The target is a bacterial protein containing a DUF7508 domain. The site in question centers on a loop rich in aspartate, flanked by short stretches of strand, with a helix to one side.

Target sequence: MAVRMTKSWRPLTALEVDGLAGHLGVFQLGNDDGDIVQIGCANARTRFGLREMLRAALAEPPHGATCFRIESTMAYRTRYTELLQAYWHDHATLPPGNDDDPDRLGRLRPA

The binder is an antibody Fv, with residues numbered sequentially along each chain rather than by an antibody scheme.

Starting design: VH: EVQLVESGGGLVQPGGSLRLSCAASGFNFRDYYIHWVRQAPGKGLEWVASINVKKGSISYADSVKGRFTISADTSKNTAYLQMNSLRAEDTAVYYCARARGSFDPDVSDFTIVYWGQGTLVTVSS VL: DIQMTQSPSSLSASVGDRVTITCRASQSISDDLAWYQQKPGKAPKLLIYSASNLRSGVPSRFSGSRSGTDFTLTISSLQPEDFATYYCQQAYSLPATFGQGTKVEIK

Folding the sequences together gives this model.
Amino acid sequence: MAVRMTKSWRPLTALEVDGLAGHLGVFQLGNDDGDIVQIGCANARTRFGLREMLRAALAEPPHGATCFRIESTMAYRTRYTELLQAYWHDHATLPPGNDDDPDRLGRLRPA
Amino acid sequence: EVQLVESGGGLVQPGGSLRLSCAASGFNFRDYYIHWVRQAPGKGLEWVASINVKKGSISYADSVKGRFTISADTSKNTAYLQMNSLRAEDTAVYYCARARGSFDPDVSDFTIVYWGQGTLVTVSS
Amino acid sequence: DIQMTQSPSSLSASVGDRVTITCRASQSISDDLAWYQQKPGKAPKLLIYSASNLRSGVPSRFSGSRSGTDFTLTISSLQPEDFATYYCQQAYSLPATFGQGTKVEIK
């Protein structure tokens, strides 16, 4: 599995979101400007996994999100951390939907 | 909020020099292609130069190669266009522009999402 | 270099008309075509990216399509505020070449 997510981007619409399975996993939200605006996961506390998370994003799109992509995985904690670390490597910051705690940045940096 | 503000335009004689600045805010400009695009009075749009600091990419239109230099100061979030040996045909409004981001860092997208207001350069004797 | 041939150079239309502007690339550019609107004295504004994707905030009367190397911008029902010049731009490679522009005048 690649360090960066390589899944195809899908429009953030009711049709696409309602077609999702309720699996656990990770997701990314993107906007029309070609920016990843949030990276998240569907952990064991969700009732309907990724579908629940993306329904919330559809109802109130964070930071102007217009598209999404997902990976279904039981290793969602590890995968979520990997995606944030890859984003940090690429941008030297977190996505705007993730940037709410300066102390979290230290925990995401390699070595 | 993304903003691009050009400055440094003015009247200059043929053979003269000017340096244009593009101050960026609302984004980390080193992560994007930044373009200079010009428009002569009553004419269409012409791409001039591009820089992407992160990718180490600099490119110029043939019409300006050897005369213009694009550069950046990441600490000031500012791009520059040094224009030397200016000619009458360089008379134009110069726009600073930011390209779309690319979800895949190995892929480039040169679509322009944000434009500055432009700065006028007039080359006349 | 990739040349973009845009037509027509100008047109006049009435409010409510369907307007079509075309742009042809000199070689394959995939879907990497953008459309811009520019009003007098203003910077251009992105309408369509990736040939057919409407940017957020752009009215739904604007649409874009591709057939091979031919690209089309359509305004389904022209409004008075659509008086402007329209440009295509290939976003496939540098130099980022533009079409010559189409001036749309409202009768």

Every structure and every effect on binding described here comes from computation, not from an experiment.

In the starting model, the antibody surrounds three target aspartates. Target Asp32 forms hydrogen bonds with VL Tyr49 and VL Ser56 and, through its backbone, with VH Arg100. Target Asp33 pairs with VL Arg55 and hydrogen-bonds to VH Gly101 and VH Tyr114, while target Asp35 meets VH Tyr32 and VH Arg98. Beside this polar network, VH Phe103 of CDR-H3 lies against a patch that includes target Trp9, Ile36 and Cys67. Each trial alters the best design so far, called the parent, and is compared with it.

With VH R100S in place, predicted binding falls. The parent's arginine, in CDR-H3, hydrogen-bonds to the backbone of target Asp32 and rests against target Asp33. Serine is probably too short to do either, and it removes a positive charge next to an acidic loop. The variant cannot be placed reliably on the target, so this explanation is an inference from the parent.

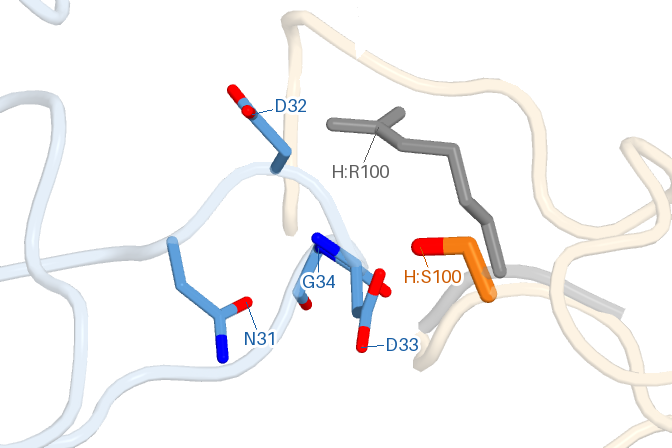
VH R100S overlaid on the parent's pose near target Asn31 through Gly34, with the old side chain in gray, the new one in orange and target residues in blue. Here and below, any dashes link polar atoms that lie close in one sampled model; the description keeps to bonds found in a majority of the models.

The next variant, VH R100N, gives a loss in predicted affinity. Asparagine can donate hydrogen bonds, but it lacks the reach and charge that arginine brings to target Asp32 and Asp33. Again no dependable binding geometry emerges. Together, the two trials suggest that polarity alone is not enough here.

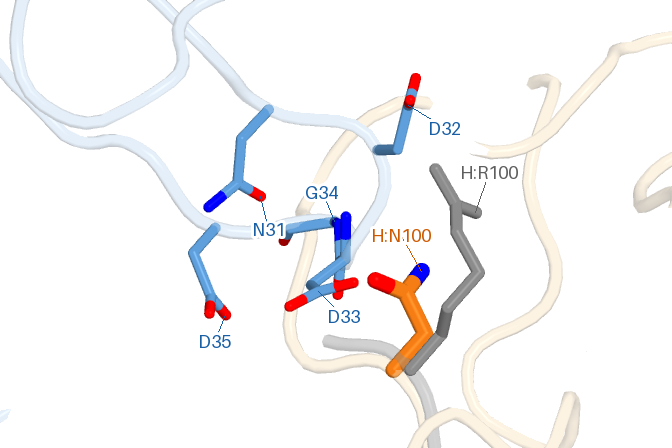
VH R100N overlaid on the parent's pose, beside target Asn31 through Asp35.

In the VH R100D + VH P105E variant, modelled recognition of the target is far poorer than in the parent. The pair removes both the arginine and a CDR-H3 proline that leans on target Arg4, and leaves the complex uncertain. Repulsion between the added carboxylates and the acidic site is a reasonable guess, though the two substitutions cannot be judged separately.

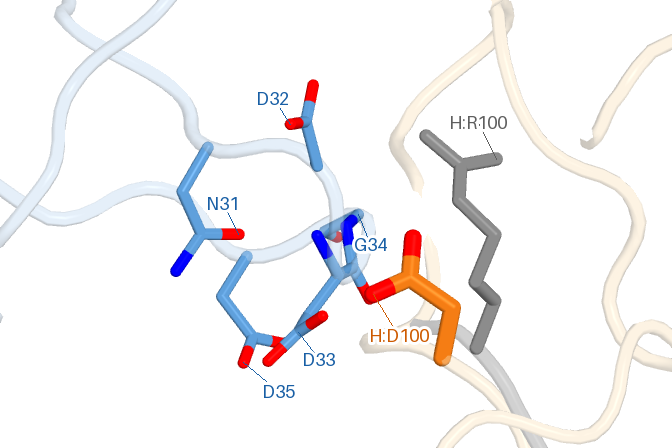
VH R100D superimposed on the parent's pose, with target Asn31 through Asp35.

After VH Y32R, the computed interface is plausibly more stable. The tyrosine in CDR-H1 packs against target Asp35 and hydrogen-bonds to it. Arginine instead forms salt bridges with both target Asp33 and Asp35, and adds a hydrogen bond to the Asp33 backbone. Its broad, positively charged tip seems well suited to spanning two carboxylates.

The neighbors adjust too. VH Arg98 switches its salt bridge from target Asp35 to Asp33, VH Arg100 picks up target Gly34, and VH Tyr114 lets go of target Asp33. This variant becomes the parent.

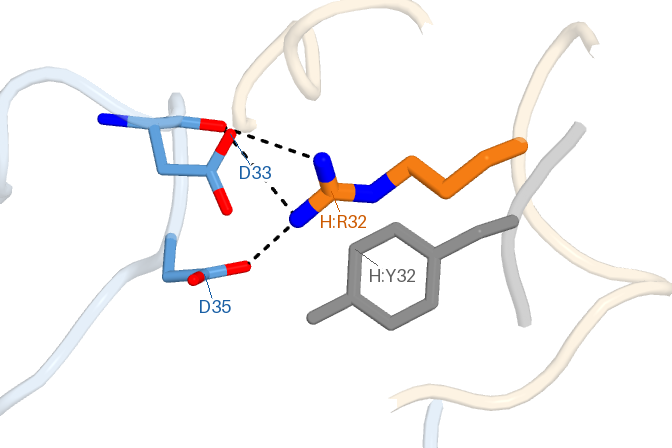
VH Y32R with target Asp33 and Asp35.

In the VH I112L variant, predicted recognition is much poorer. This CDR-H3 isoleucine has no lasting contact with the target, and the leucine version yields no trustworthy complex, so contacts do not explain the drop. One possibility is that isoleucine's branching close to the backbone helps hold the loop in shape.

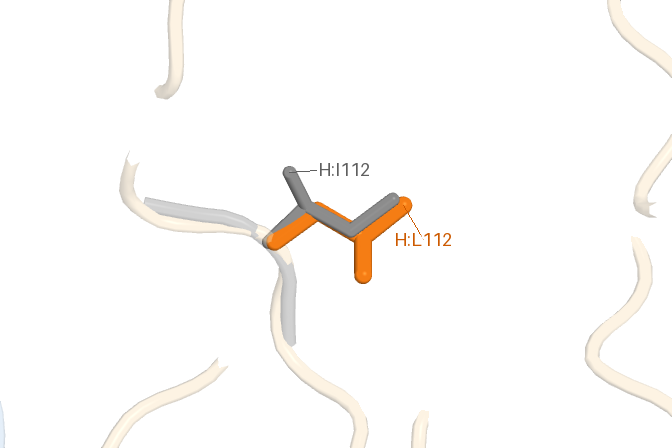
VH I112L overlaid on the parent's pose, with no target residue near enough to draw.

The combination VH G101K + VL R55K is computed to be strongly unfavorable for binding. In the parent, VH Gly101 makes a backbone-to-backbone hydrogen bond with target Asp33, whereas VL Arg55, in CDR-L2, now only grazes target Asp32. A backbone that approaches so closely may leave no room for a lysine side chain. With two substitutions and no reliable placement of the variant, however, the cause stays open.

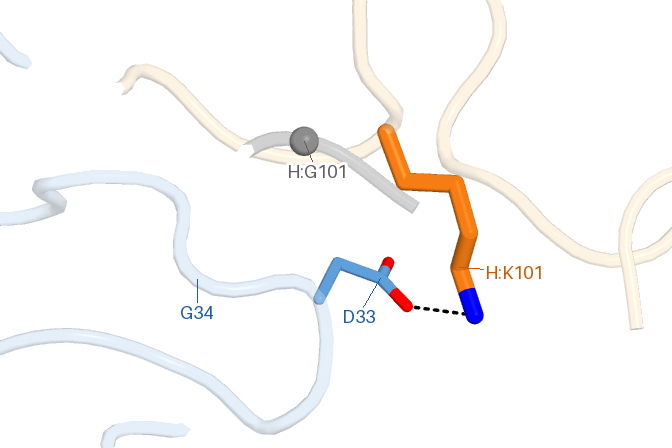
VH G101K next to target Asp33 and Gly34.

With VL Y92L in place, predicted binding stays about level. Neither tyrosine nor leucine at this CDR-L3 position keeps a contact with the target, which fits the indifference. Elsewhere VH Phe103 loses touch with target Ile36, at no evident cost. The substitution is not carried forward.

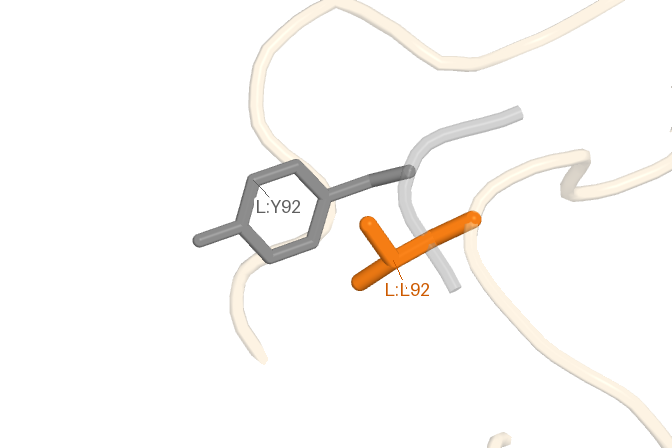
VL Y92L, with no target residue close enough to be shown.

The VL D32Y + VL R55K variant brings a gain in predicted affinity. The lysine settles against target Asp32, which the arginine only brushed. That puts a positive side chain beside an acidic one, although no salt bridge appears. VL position 32, in CDR-L1, makes no steady contact before or after, but removing its negative charge could ease the approach to an acidic site.

Neither substitution can take the credit alone, and both pass into the new parent. Since VL R55K is acceptable here, VH G101K becomes the likelier cause of the earlier pair's decline.

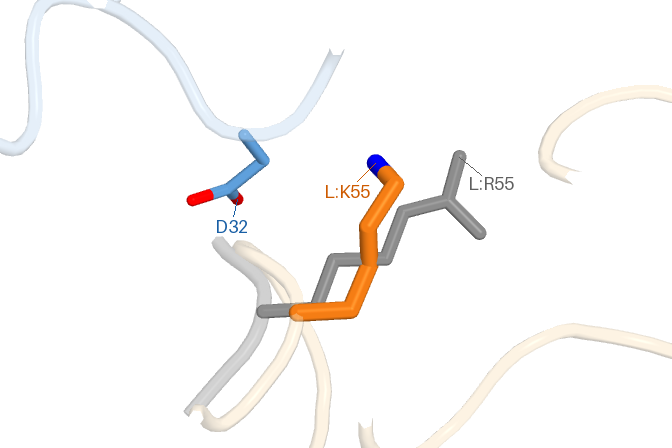
VL R55K beside target Asp32.

In the VH V113L variant, modelled recognition improves over the parent. Valine, near the end of CDR-H3, scarcely reaches target Asp33, while leucine, one carbon larger, packs against it. The backbone of VH Gly101 also gains a second hydrogen bond to that aspartate.

A closer fit around target Asp33 apparently outweighs what is lost: the hydrogen bond from VH Lys54 to the backbone of target Asp90, the contact between VH Arg100 and target Gly34, and one hydrogen bond from VL Ser56 to target Asp32. The leucine is kept.

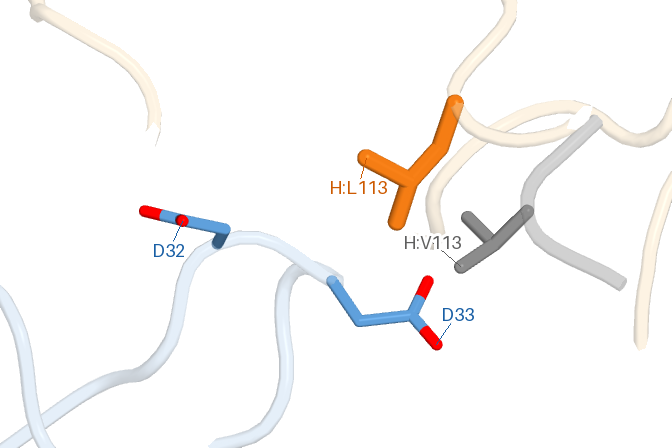
VH V113L with target Asp32 and Asp33.

After VH L113K, the predicted interface is plausibly less stable. Lysine still lies against target Asp33 and even adds a salt bridge to target Asp32. However, VH Arg100 no longer packs against target Asp33, and the extra hydrogen bond from VH Gly101 disappears. The new ion pair may not repay those losses and the cost of stripping water from a charged group.

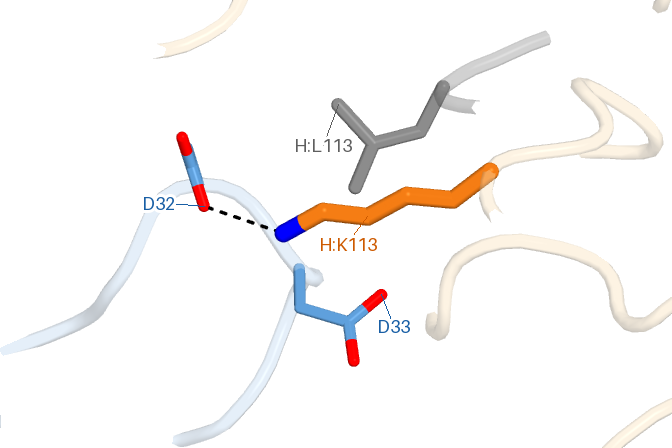
VH L113K with target Asp32 and Asp33.

In the VH P105I variant, recognition is predicted to be poorer. The parent's proline touches target Arg4 and Asp90, and isoleucine keeps only Asp90. The salt bridge from VH Asp106 to target Arg4 goes too, as does the extra VH Gly101 bond.

New contacts do not make up the difference, though VH Asp104 pairs with target Arg69, and VH Phe103 and VL Ser56 gain hydrogen bonds to target Gly34 and Asp32, respectively. Proline's ring restricts the backbone, so it may hold CDR-H3 in a shape that suits this surface.

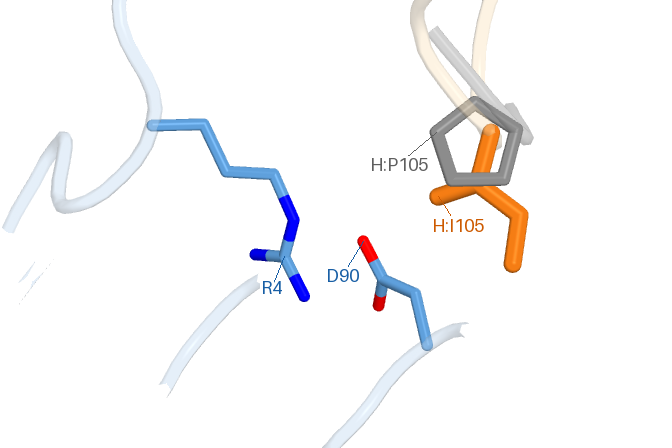
VH P105I with target Arg4 and Asp90.

The computed effect of VH F103Y is highly unfavorable for binding. Both rings sit against target Trp9, Gly30, Gly34, Asp35, Ile36 and Cys67. Tyrosine adds a hydrogen bond to the backbone of target Asn31 and a backbone-to-backbone bond with target Gly34. VL Tyr49 and VL Ser56 gain bonds to target Thr66 and Asp32, respectively, while VH Gly101 loses its extra one.

These contacts hardly account for so large a drop. Perhaps the hydroxyl is costly to bury in a snug, partly nonpolar pocket, or it nudges the loop out of its preferred position.

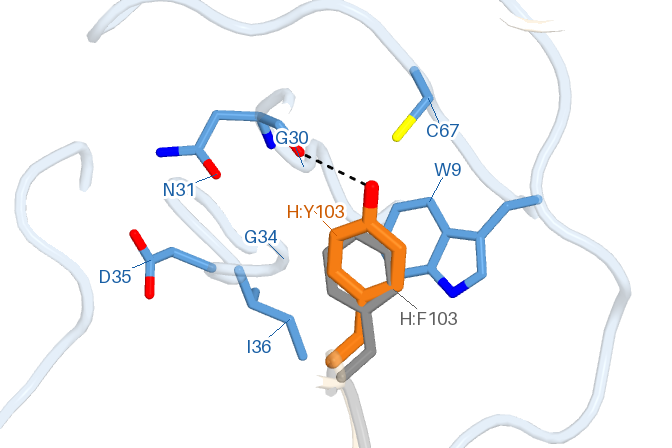
VH F103Y among target Trp9, Gly30, Asn31, Gly34, Asp35, Ile36 and Cys67.

With VL L54W in place, expected binding is essentially unchanged. The CDR-L2 leucine makes only glancing contact with target Asp32, and the larger tryptophan reaches target Thr13 instead. Extra bulk at the rim of the site seems to offer little, and the parent keeps its leucine.

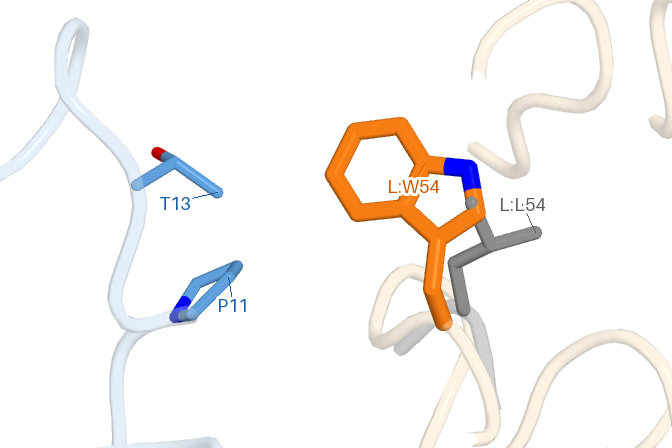
VL L54W near target Pro11 and Thr13.

The VH R98Y + VH R100Y variant shows a large loss in predicted affinity. In the parent, VH Arg98 forms a salt bridge with target Asp33, while VH Arg100 lies against that residue and bonds to the backbone of target Asp32. The variant has no convincing docked arrangement. Two neutral rings probably cannot replace two flexible cations at this acidic loop, although each substitution's share is unknown.

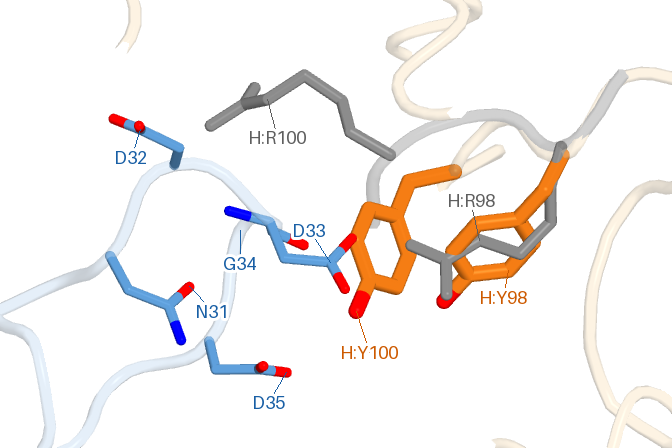
VH R98Y + VH R100Y overlaid on the parent's pose, with target Asn31 through Asp35.

In the VH L113Q + VL N53D variant, modelled recognition is poorer than in the parent. Glutamine keeps the contact with target Asp33 and hydrogen-bonds to target Asp32, and VH Lys54 and VL Ser56 recover their earlier bonds. In exchange, VL Tyr49 loses its hydrogen bond to target Asp32 and VH Gly101 its extra one to target Asp33.

VL position 53, in CDR-L2, has no consistent target contact in either form. The cost could come from the polar glutamine, from another negative charge near an acidic site, or from both.

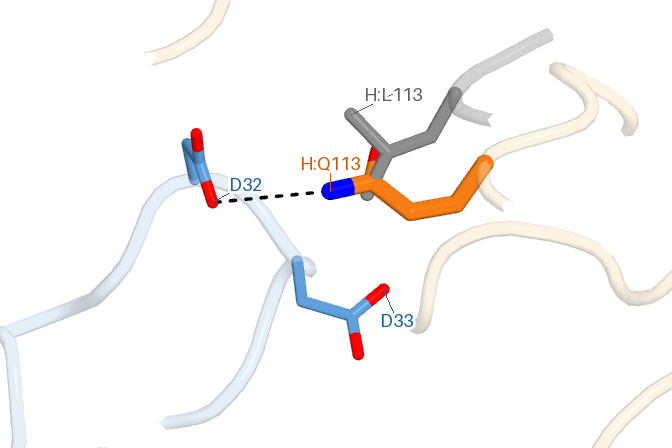
VH L113Q with target Asp32 and Asp33.

After VH P105A, the computed interface is plausibly less stable. Like isoleucine, alanine holds on to target Asp90 but loses target Arg4, along with the VH Asp106 salt bridge and the extra VH Gly101 bond. New links from VH Asp104 to target Arg69 and from VL Tyr49 to target Thr66 do not compensate. A small and a large replacement behave alike, which points to proline's backbone constraint more than its size.

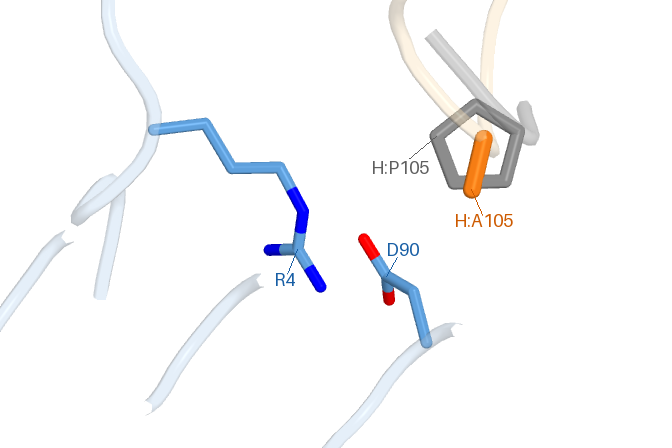
VH P105A with target Arg4 and Asp90.

The best design overall is VH Y32R + VH V113L + VL D32Y + VL R55K. It is predicted to bind far better than the starting antibody, and its interface is modelled with confidence.

Final design: VH: EVQLVESGGGLVQPGGSLRLSCAASGFNFRDRYIHWVRQAPGKGLEWVASINVKKGSISYADSVKGRFTISADTSKNTAYLQMNSLRAEDTAVYYCARARGSFDPDVSDFTILYWGQGTLVTVSS VL: DIQMTQSPSSLSASVGDRVTITCRASQSISDYLAWYQQKPGKAPKLLIYSASNLKSGVPSRFSGSRSGTDFTLTISSLQPEDFATYYCQQAYSLPATFGQGTKVEIK

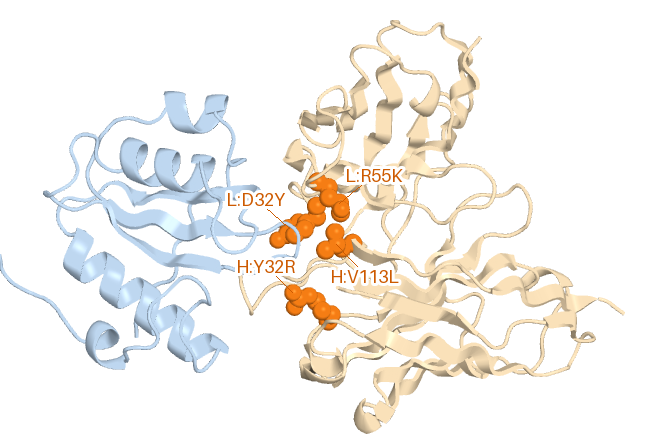
The whole final complex, with the target in pale blue, the binder in pale orange and the side chains that differ from the start as orange spheres.

For this target, the predictions favor arginines gathered around the acidic loop. VH Arg32 bridges target Asp33 and Asp35, VH Arg98 pairs with target Asp33, and VH Arg100 holds the backbone of target Asp32, a residue that VL Tyr49 and VL Ser56 also engage. Tyrosine at VL 32 and lysine at VL 55 are favored as a pair.

The rest appears to depend on the fit of CDR-H3. The models prefer phenylalanine at VH 103 against the patch around target Trp9, leucine at VH 113 against target Asp33, and proline at VH 105, with VH Asp106 reaching target Arg4. They also favor keeping VH Ile112, despite its lack of steady contact, and probably VH Gly101 for its close backbone approach.

They argue against trading the interface arginines for neutral or acidic residues, adding a hydroxyl to VH Phe103, replacing the proline, or putting a charge at VH 113. Several variants gain a hydrogen bond or salt bridge and still lose predicted affinity, so a new polar contact has to be weighed against what it disturbs around target Asp33.